Editing a nanobody against a B30.2/SPRY domain

The target is a B30.2/SPRY domain-containing protein from Cyprinidae: HDNQRLLQSSVFTAPVTLDPDTASNKLQVSEDYTSVEYVEEKLHVSDNPKRLQEGVLASQGFSSGVHCWDVEVGDSNNWTLGVMGEMVNRKKLCKMDPKNRFWCFRNVDGKYKKGTKPISDFDSNERPNVIRLQLDFDKGELRFIEPFRNSSLCTYTGGFPERVFPYFNTGDPDSPLSLFPANKQNI

The starting nanobody, numbered sequentially rather than by an antibody scheme, is: EVQLVESGGGLVQPGGSLRLSCAASGVTDGTYVMGWFRQAPGKGREFVATHFELEGSDRTNYADSVKGRFTISRDNAGNSVYLQMNSLRAEDTAVYYCLFQVYDSEDSDTSYRYWGQGTQVTVSS

In silico complex, binder last:
């Protein structure tokens, strides 16, 4: 009741779920499509046109409107979160930047990056364990937010020239990435 | 400064066709995306079609609502983009805006968008 009443003056979004057909052979997606973990030995999965060389996509793509999803990253020091353009060549590695149709916030060996650019390190008590992504496709904005303190971690404002899909990657076998519906955490 | 000149809008019956044109000037460097967005009354500006280069290959992308009916193309010699709109429907009524988007050569996380003034497309019997 109260969750829907509080959100009636804002945009409602459907839950984001992972598409295991897009997952690289180093990523195991959970049976309920809400978490992904890195595995040391390659999985025996079918080759298909949708499968990425690295990472995994949500099943939902966006070309309009406002969308929000929360990701638990825990204590992991190796992850990438953001959105990926629909027409990216899924069989080729590239720089994780908007020119290559990635709009990402990353933790690379404990160092935070906006795409390819390092950003200031956080103190250990400021490190995010949960990251909220807010996509406003119409305004061309993607925000990364620490939802407990409601503090901005990084923001893209340059717009999206195509449909984008939520993108996830992890290289930490001990800390999976887990999805939450954003609306439930606001209650 | 980048300037965009749109043309080709108008009034057309359902099932008809229009061709929109957009010429960009004042741009000499960078990686470019050219395309079309539209805004119907009371709605936000929505993606229609783009023409862009990715990994050395030209690519096109379309909103689902226009796929198969609209075709975007580019002048090989210049900075012009076209939108051929066939099988027009009442829901295609909108102001169509030319988009020119450039990515910063030194800061790959930064891009700039330039918009035209818009051209009205009205589909009415």

All structures and binding effects here are computed estimates, which only experiments could confirm.

1. What happens when the binder's leucine 54 goes to phenylalanine and arginine 113 to tyrosine? Leu54 in CDR2 only grazes the target around Met87 and Arg101, while Arg113 in CDR3 rests on the target's Gly159 and hydrogen-bonds to its Phe160 backbone. The pair is predicted to weaken binding greatly, so the start remains the parent sequence. No reliable pose emerges; either rigid ring may fit poorly.

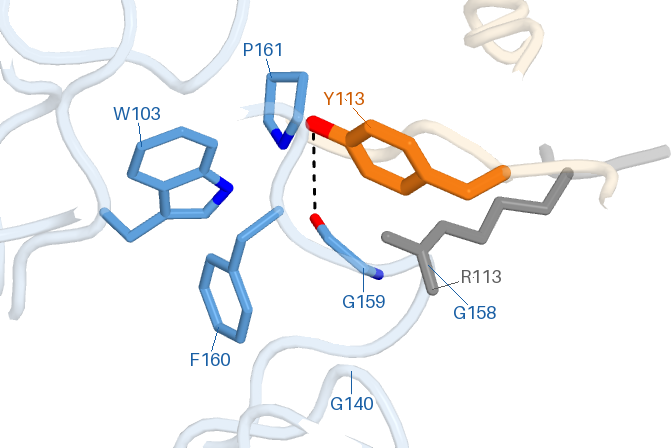
Arginine 113 to tyrosine near Gly158, Gly159 and Phe160, with the old side chain gray, the new one orange and target residues blue. Only one of the repeated predictions is pictured each time, with dashes for its possible hydrogen bonds; the text follows the consensus of the predictions, so the two can differ.

2. How does the binder fare with phenylalanine 52 to serine and leucine 99 to histidine? Phe52 in CDR2 lies against the target's Met87 and Arg101; Leu99 in CDR3 has no lasting contact. This variant is superior by the score and becomes the parent sequence. Ser52 hydrogen-bonds to the target's Arg101, His99 meets its Pro161, and the binder's Asp109 reaches target Thr116 and Lys117. Removing a bulky ring may let the loops settle, though the two edits cannot be separated.

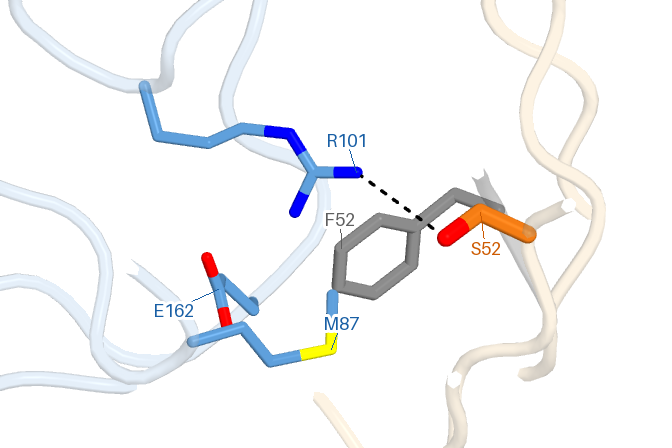
Phenylalanine 52 to serine beside the target's Met87, Arg101 and Glu162.

3. What about threonine 50 to isoleucine with arginine 113 to lysine? Thr50 in CDR2 touches the target's Met87, and Arg113 now hydrogen-bonds to the target backbone at Asp138 and Lys139. These edits are expected to hurt badly and are dropped, with no dependable pose found. Lysine keeps the charge but lacks arginine's spread of hydrogen-bond donors, and isoleucine removes a hydroxyl; either could matter.

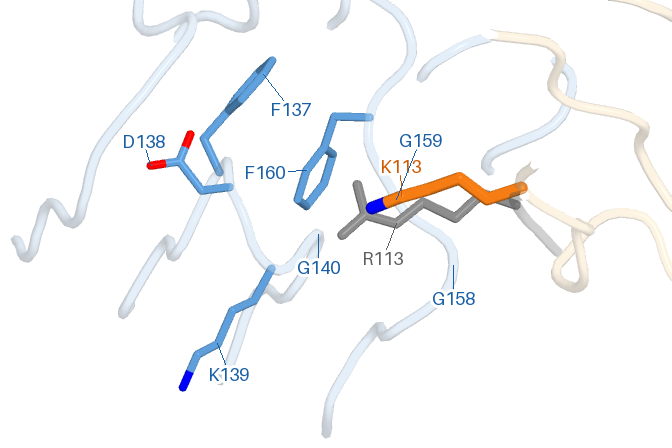
Arginine 113 to lysine near the target's Asp138, Lys139 and Gly159.

4. Where do arginine 59 to glutamate and aspartate 107 to isoleucine lead? Arg59 in CDR2 brushes the target's Met87, and Asp107 in CDR3 forms a salt bridge with its Lys117. The variant is far inferior by the score and is set aside. Its placement is uncertain. Isoleucine cannot pair with lysine, a plausible cost, but the charge reversal at 59 may also contribute.

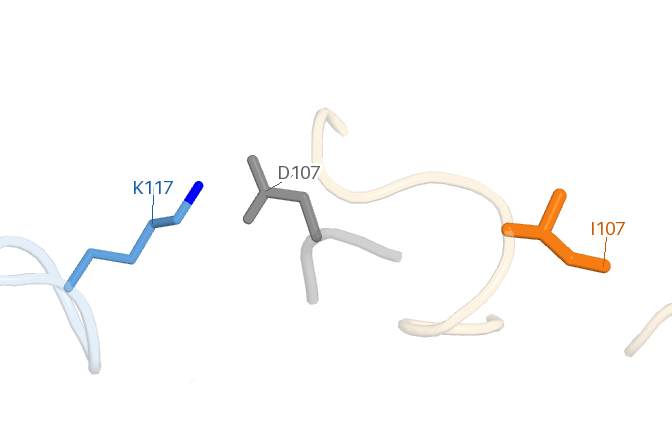
Aspartate 107 to isoleucine by the target's Lys117, laid onto the parent sequence's pose.

5. What follows from tyrosine 103 to leucine and serine 111 to arginine, both in CDR3? Tyr103 sits against the target's Pro98 and Lys99, and Ser111 hydrogen-bonds to its Gly158 backbone. Predicted binding weakens sharply, and the parent sequence stays. The pose moves: Leu103 touches the target's Arg101 instead, Arg111 finds no stable partner, and the binder's Asp107 and Ser108 lose target Lys117 and Asp97. Losing the ring or adding a long charged side chain probably unseats the loop.

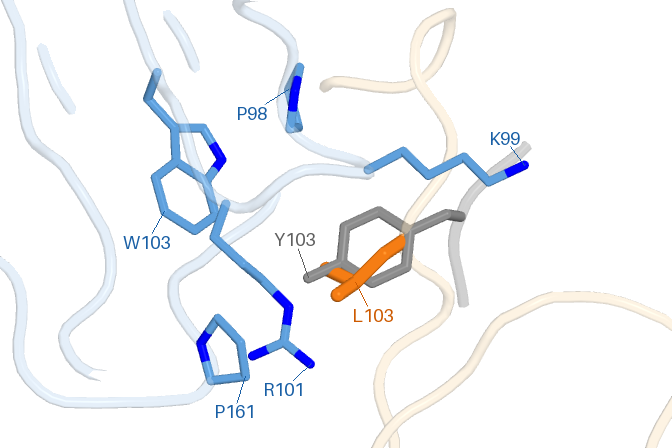
Tyrosine 103 to leucine near the target's Pro98, Lys99 and Arg101.

6. What does glutamine 101 to lysine do alone? The binder's Gln101, in CDR3, hydrogen-bonds to the target backbone at Gly158 and Gly159. The edit is expected to hurt severely and is not kept. No trustworthy pose remains, perhaps because a positive charge is poorly accommodated against this uncharged stretch of target.

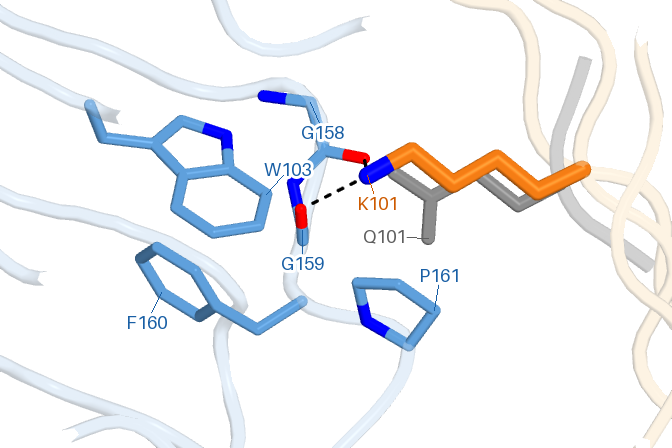
Glutamine 101 to lysine beside the target's Gly158, Gly159, Phe160 and Pro161.

7. How do tyrosine 103 to aspartate and aspartate 109 to glutamine play out? Tyr103 leans on the target's Pro98 and Lys99. Asp109 in CDR3 touches target Pro98 and Lys117 and hydrogen-bonds to Thr116, while lying near the like-charged Asp97. By the score the variant is much inferior, and it is discarded. It has no convincing pose. The ring at 103 is again missing, which makes it a suspect, though Asp109's charge is gone too.

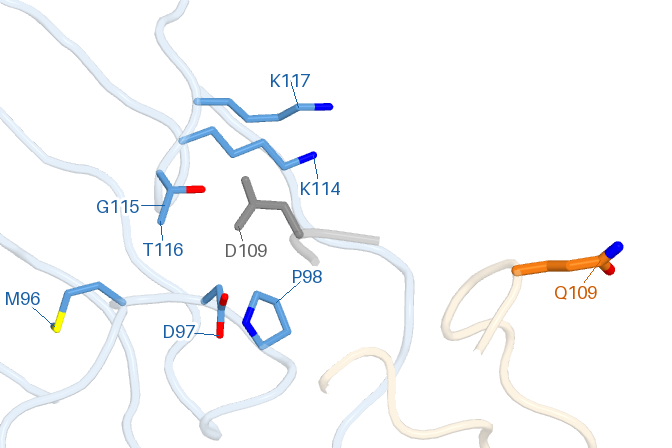
Aspartate 109 to glutamine near the target's Asp97, Pro98, Thr116 and Lys117, laid onto the parent sequence's pose.

8. Does glutamate 55 to aspartate make a difference? Glu55 in CDR2 makes only glancing contact with the target's Lys92. The shorter acid is predicted to strengthen binding, and this variant becomes the parent sequence. Asp55 just skims the target's Asn89, while the binder's Arg113 gains contact with target Gly158. These small changes do not explain the gain.

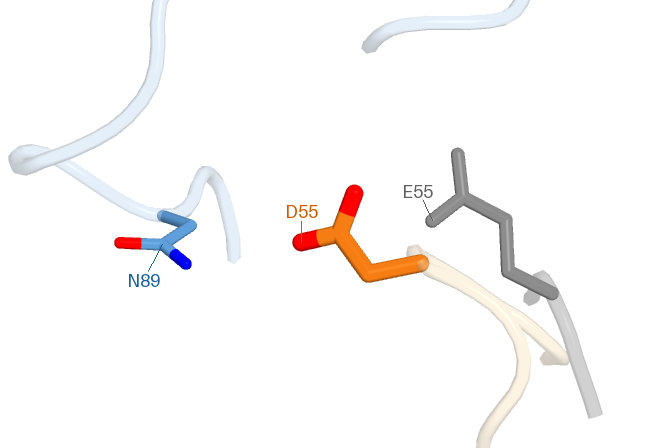
Glutamate 55 to aspartate near the target's Asn89, with the old binder laid onto the new pose.

9. What comes of serine 108 to proline with arginine 113 to glutamine? Ser108 in CDR3 touches and hydrogen-bonds to the target's Asp97; Arg113 binds the target backbone at Asp138 and Lys139 and lies over Gly158 and Gly159. Together the edits are expected to help, and both enter the parent sequence. Pro108 still touches Asp97, and Gln113 keeps the Lys139 bond and both glycine contacts. The binder's Asp107 now packs against target Lys117, while His99 leaves target Pro161. Proline may stiffen the loop usefully, but neither edit is tested alone.

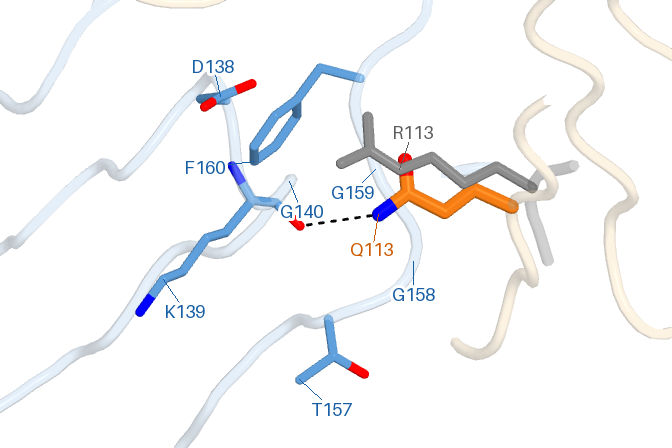
Arginine 113 to glutamine near the target's Lys139, Gly158 and Gly159.

10. What is the effect of glutamine 101 to isoleucine? The binder's Gln101 still bonds to the backbone of the target's Gly158 and Gly159. Predicted binding is about unchanged, so the parent sequence stands. Ile101 nestles against target Gly159, Phe160 and Pro161, and the binder's Gln113 gains a bond to the target's Thr157 backbone. Nonpolar packing seems to offset the lost hydrogen bonds.

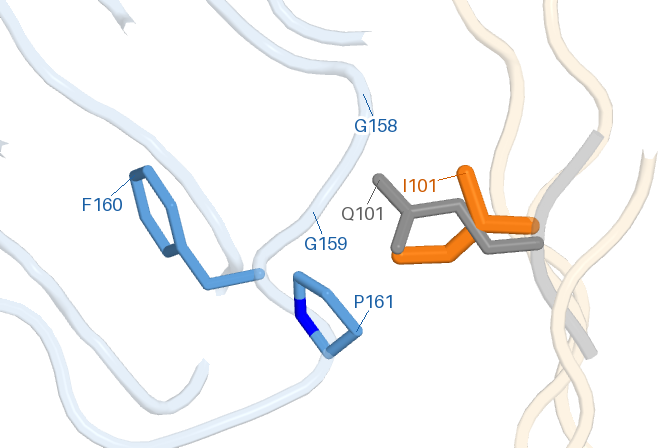
Glutamine 101 to isoleucine beside the target's Gly159, Phe160 and Pro161.

11. And if glutamine 101 to isoleucine comes with glutamate 106 to aspartate? Gln101 has the same backbone partners, and Glu106 in CDR3 has no regular target contact. The variant is roughly level by the score and is not adopted. Ile101 packs as before and Asp106 also stays clear of the target, which likely explains why shortening it changes little.

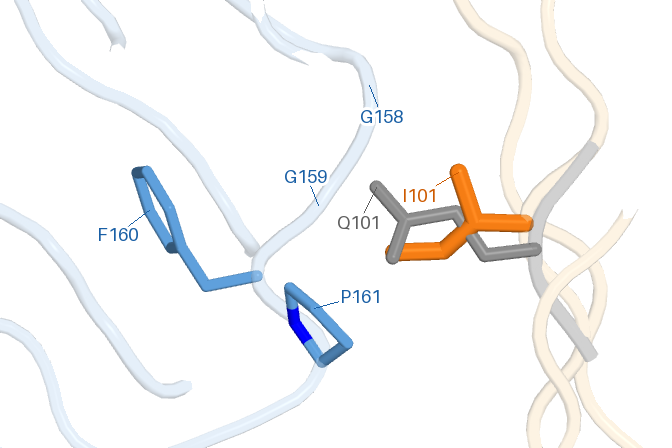
Glutamine 101 to isoleucine, from the variant with Asp106, near the target's Gly158 to Pro161.

12. How about glutamine 101 to asparagine with glutamine 113 to arginine? Both binder glutamines hydrogen-bond to target backbone, Gln101 at Gly158 and Gly159, and Gln113 at Lys139. A large weakening of binding is predicted, and the edits are dropped. Asn101 keeps only the Gly158 bond and touches Pro161, while Arg113 bonds to the backbone from Phe137 to Lys139. The binder's framework Phe47 loses target Ser63 and Phe137. Earlier parent sequences carry Arg113, so the shorter amide, or the combination, may be responsible.

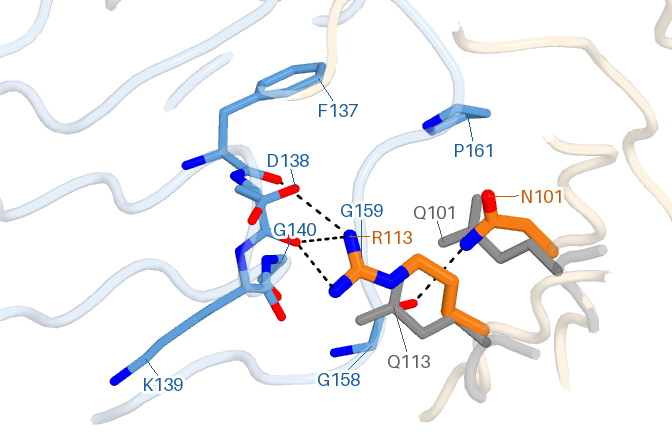
Glutamine 113 to arginine and glutamine 101 to asparagine near the target's Phe137 to Lys139, Gly158, Gly159 and Pro161.

13. What does serine 52 to glycine change? Ser52 hydrogen-bonds to the target's Arg101. The edit is expected neither to help nor to hurt much, and serine stays. Gly52 hardly reaches Arg101, but the backbone of the binder's Glu53 bonds to it instead, and Leu54 and Asp55 touch target Asn100 and Lys92. The binder's Val33 loses target Pro161. Small size may count for more here than the hydroxyl.

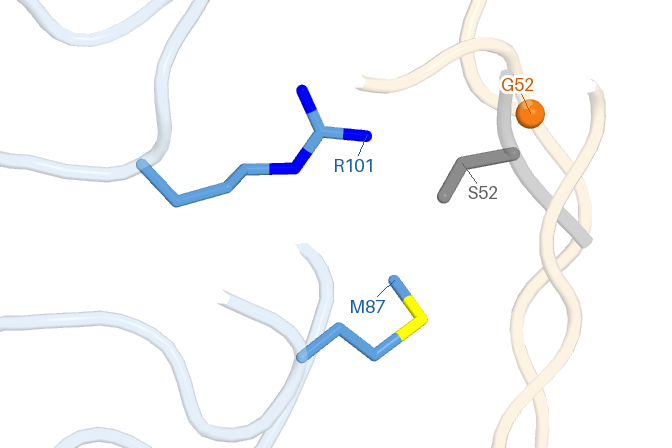
Serine 52 to glycine beside the target's Met87 and Arg101.

14. What results from aspartate 109 to tyrosine and serine 111 to alanine? Asp109 touches the target's Gly115 and Lys117 and hydrogen-bonds to Thr116 and the backbone there; Ser111 now only grazes target Gly158. The variant is inferior by the score and is not kept. Ala111 remains peripheral, while Tyr109 spreads onto target Asp97, Pro98 and Lys114 but loses the Lys117 backbone bond. The binder's Asp107 and Gln113 also lose packing. Broader contact may not replace a compact acid near lysine, though alanine could share the cost.

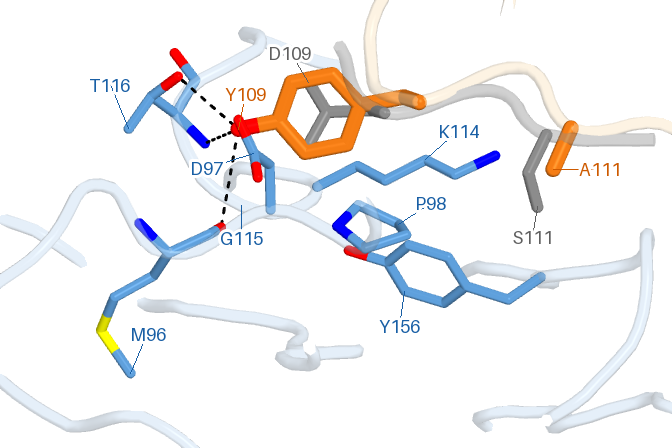
Aspartate 109 to tyrosine, from the variant with serine 111 to alanine, near the target's Asp97, Pro98 and Lys114 to Thr116.

15. How does the binder respond to leucine 54 to isoleucine and aspartate 107 to proline? Leu54 now lies against the target's Met87 and Arg101, and Asp107 forms its salt bridge with target Lys117. The pair is expected to hurt greatly and is discarded. Ile54 retains only Met87, Pro107 has no persistent contact, and the binder's Phe47 and Pro108 lose contacts too. The missing salt bridge is a plausible cause, as in variant 4, but neither variant isolates it.

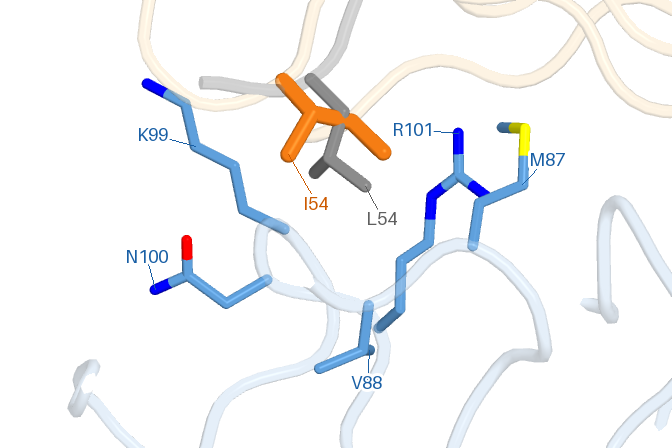
Leucine 54 to isoleucine near the target's Met87 and Arg101.

The best design is variant 9, which carries Ser52, Asp55, His99, Pro108 and Gln113. It is far superior to the start by the score, with a confidently predicted interface: EVQLVESGGGLVQPGGSLRLSCAASGVTDGTYVMGWFRQAPGKGREFVATHSELDGSDRTNYADSVKGRFTISRDNAGNSVYLQMNSLRAEDTAVYYCHFQVYDSEDPDTSYQYWGQGTQVTVSS

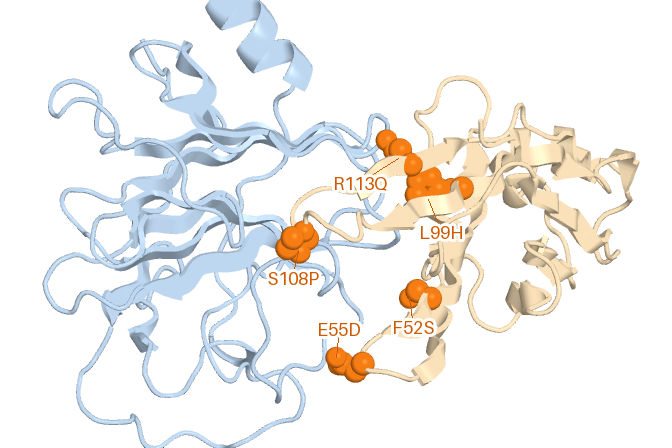
The final complex, with the target pale blue, the binder pale orange and side chains that differ from the start as orange spheres.

What does this target want from a binder? In CDR3, the predictions favor an uncharged residue at 101, glutamine or isoleucine, against the target's Gly158 to Pro161, and glutamine at 113 for its Lys139 backbone. They favor keeping Tyr103 on the target's Pro98, Lys99 and Arg101, with Pro108 by its Asp97 and aspartates at 107 and 109 by its Thr116 and Lys117.

In CDR2, they favor a small residue at 52, leucine at 54 against the target's Met87 and Arg101, and aspartate at 55, which pairs with target Lys92 in the final model. The framework, never edited, also carries the modelled interface: Phe37 and Phe47 meet the target's Phe137, Phe47 also covers its Pro161, and Arg45 and Asp64 form salt bridges with its Asp138 and Arg163.

The clearest edit to avoid is lysine at 101. The predictions also disfavor replacing Tyr103, Asp107 or Asp109, and putting tyrosine or lysine at 113, although that evidence comes only from paired edits.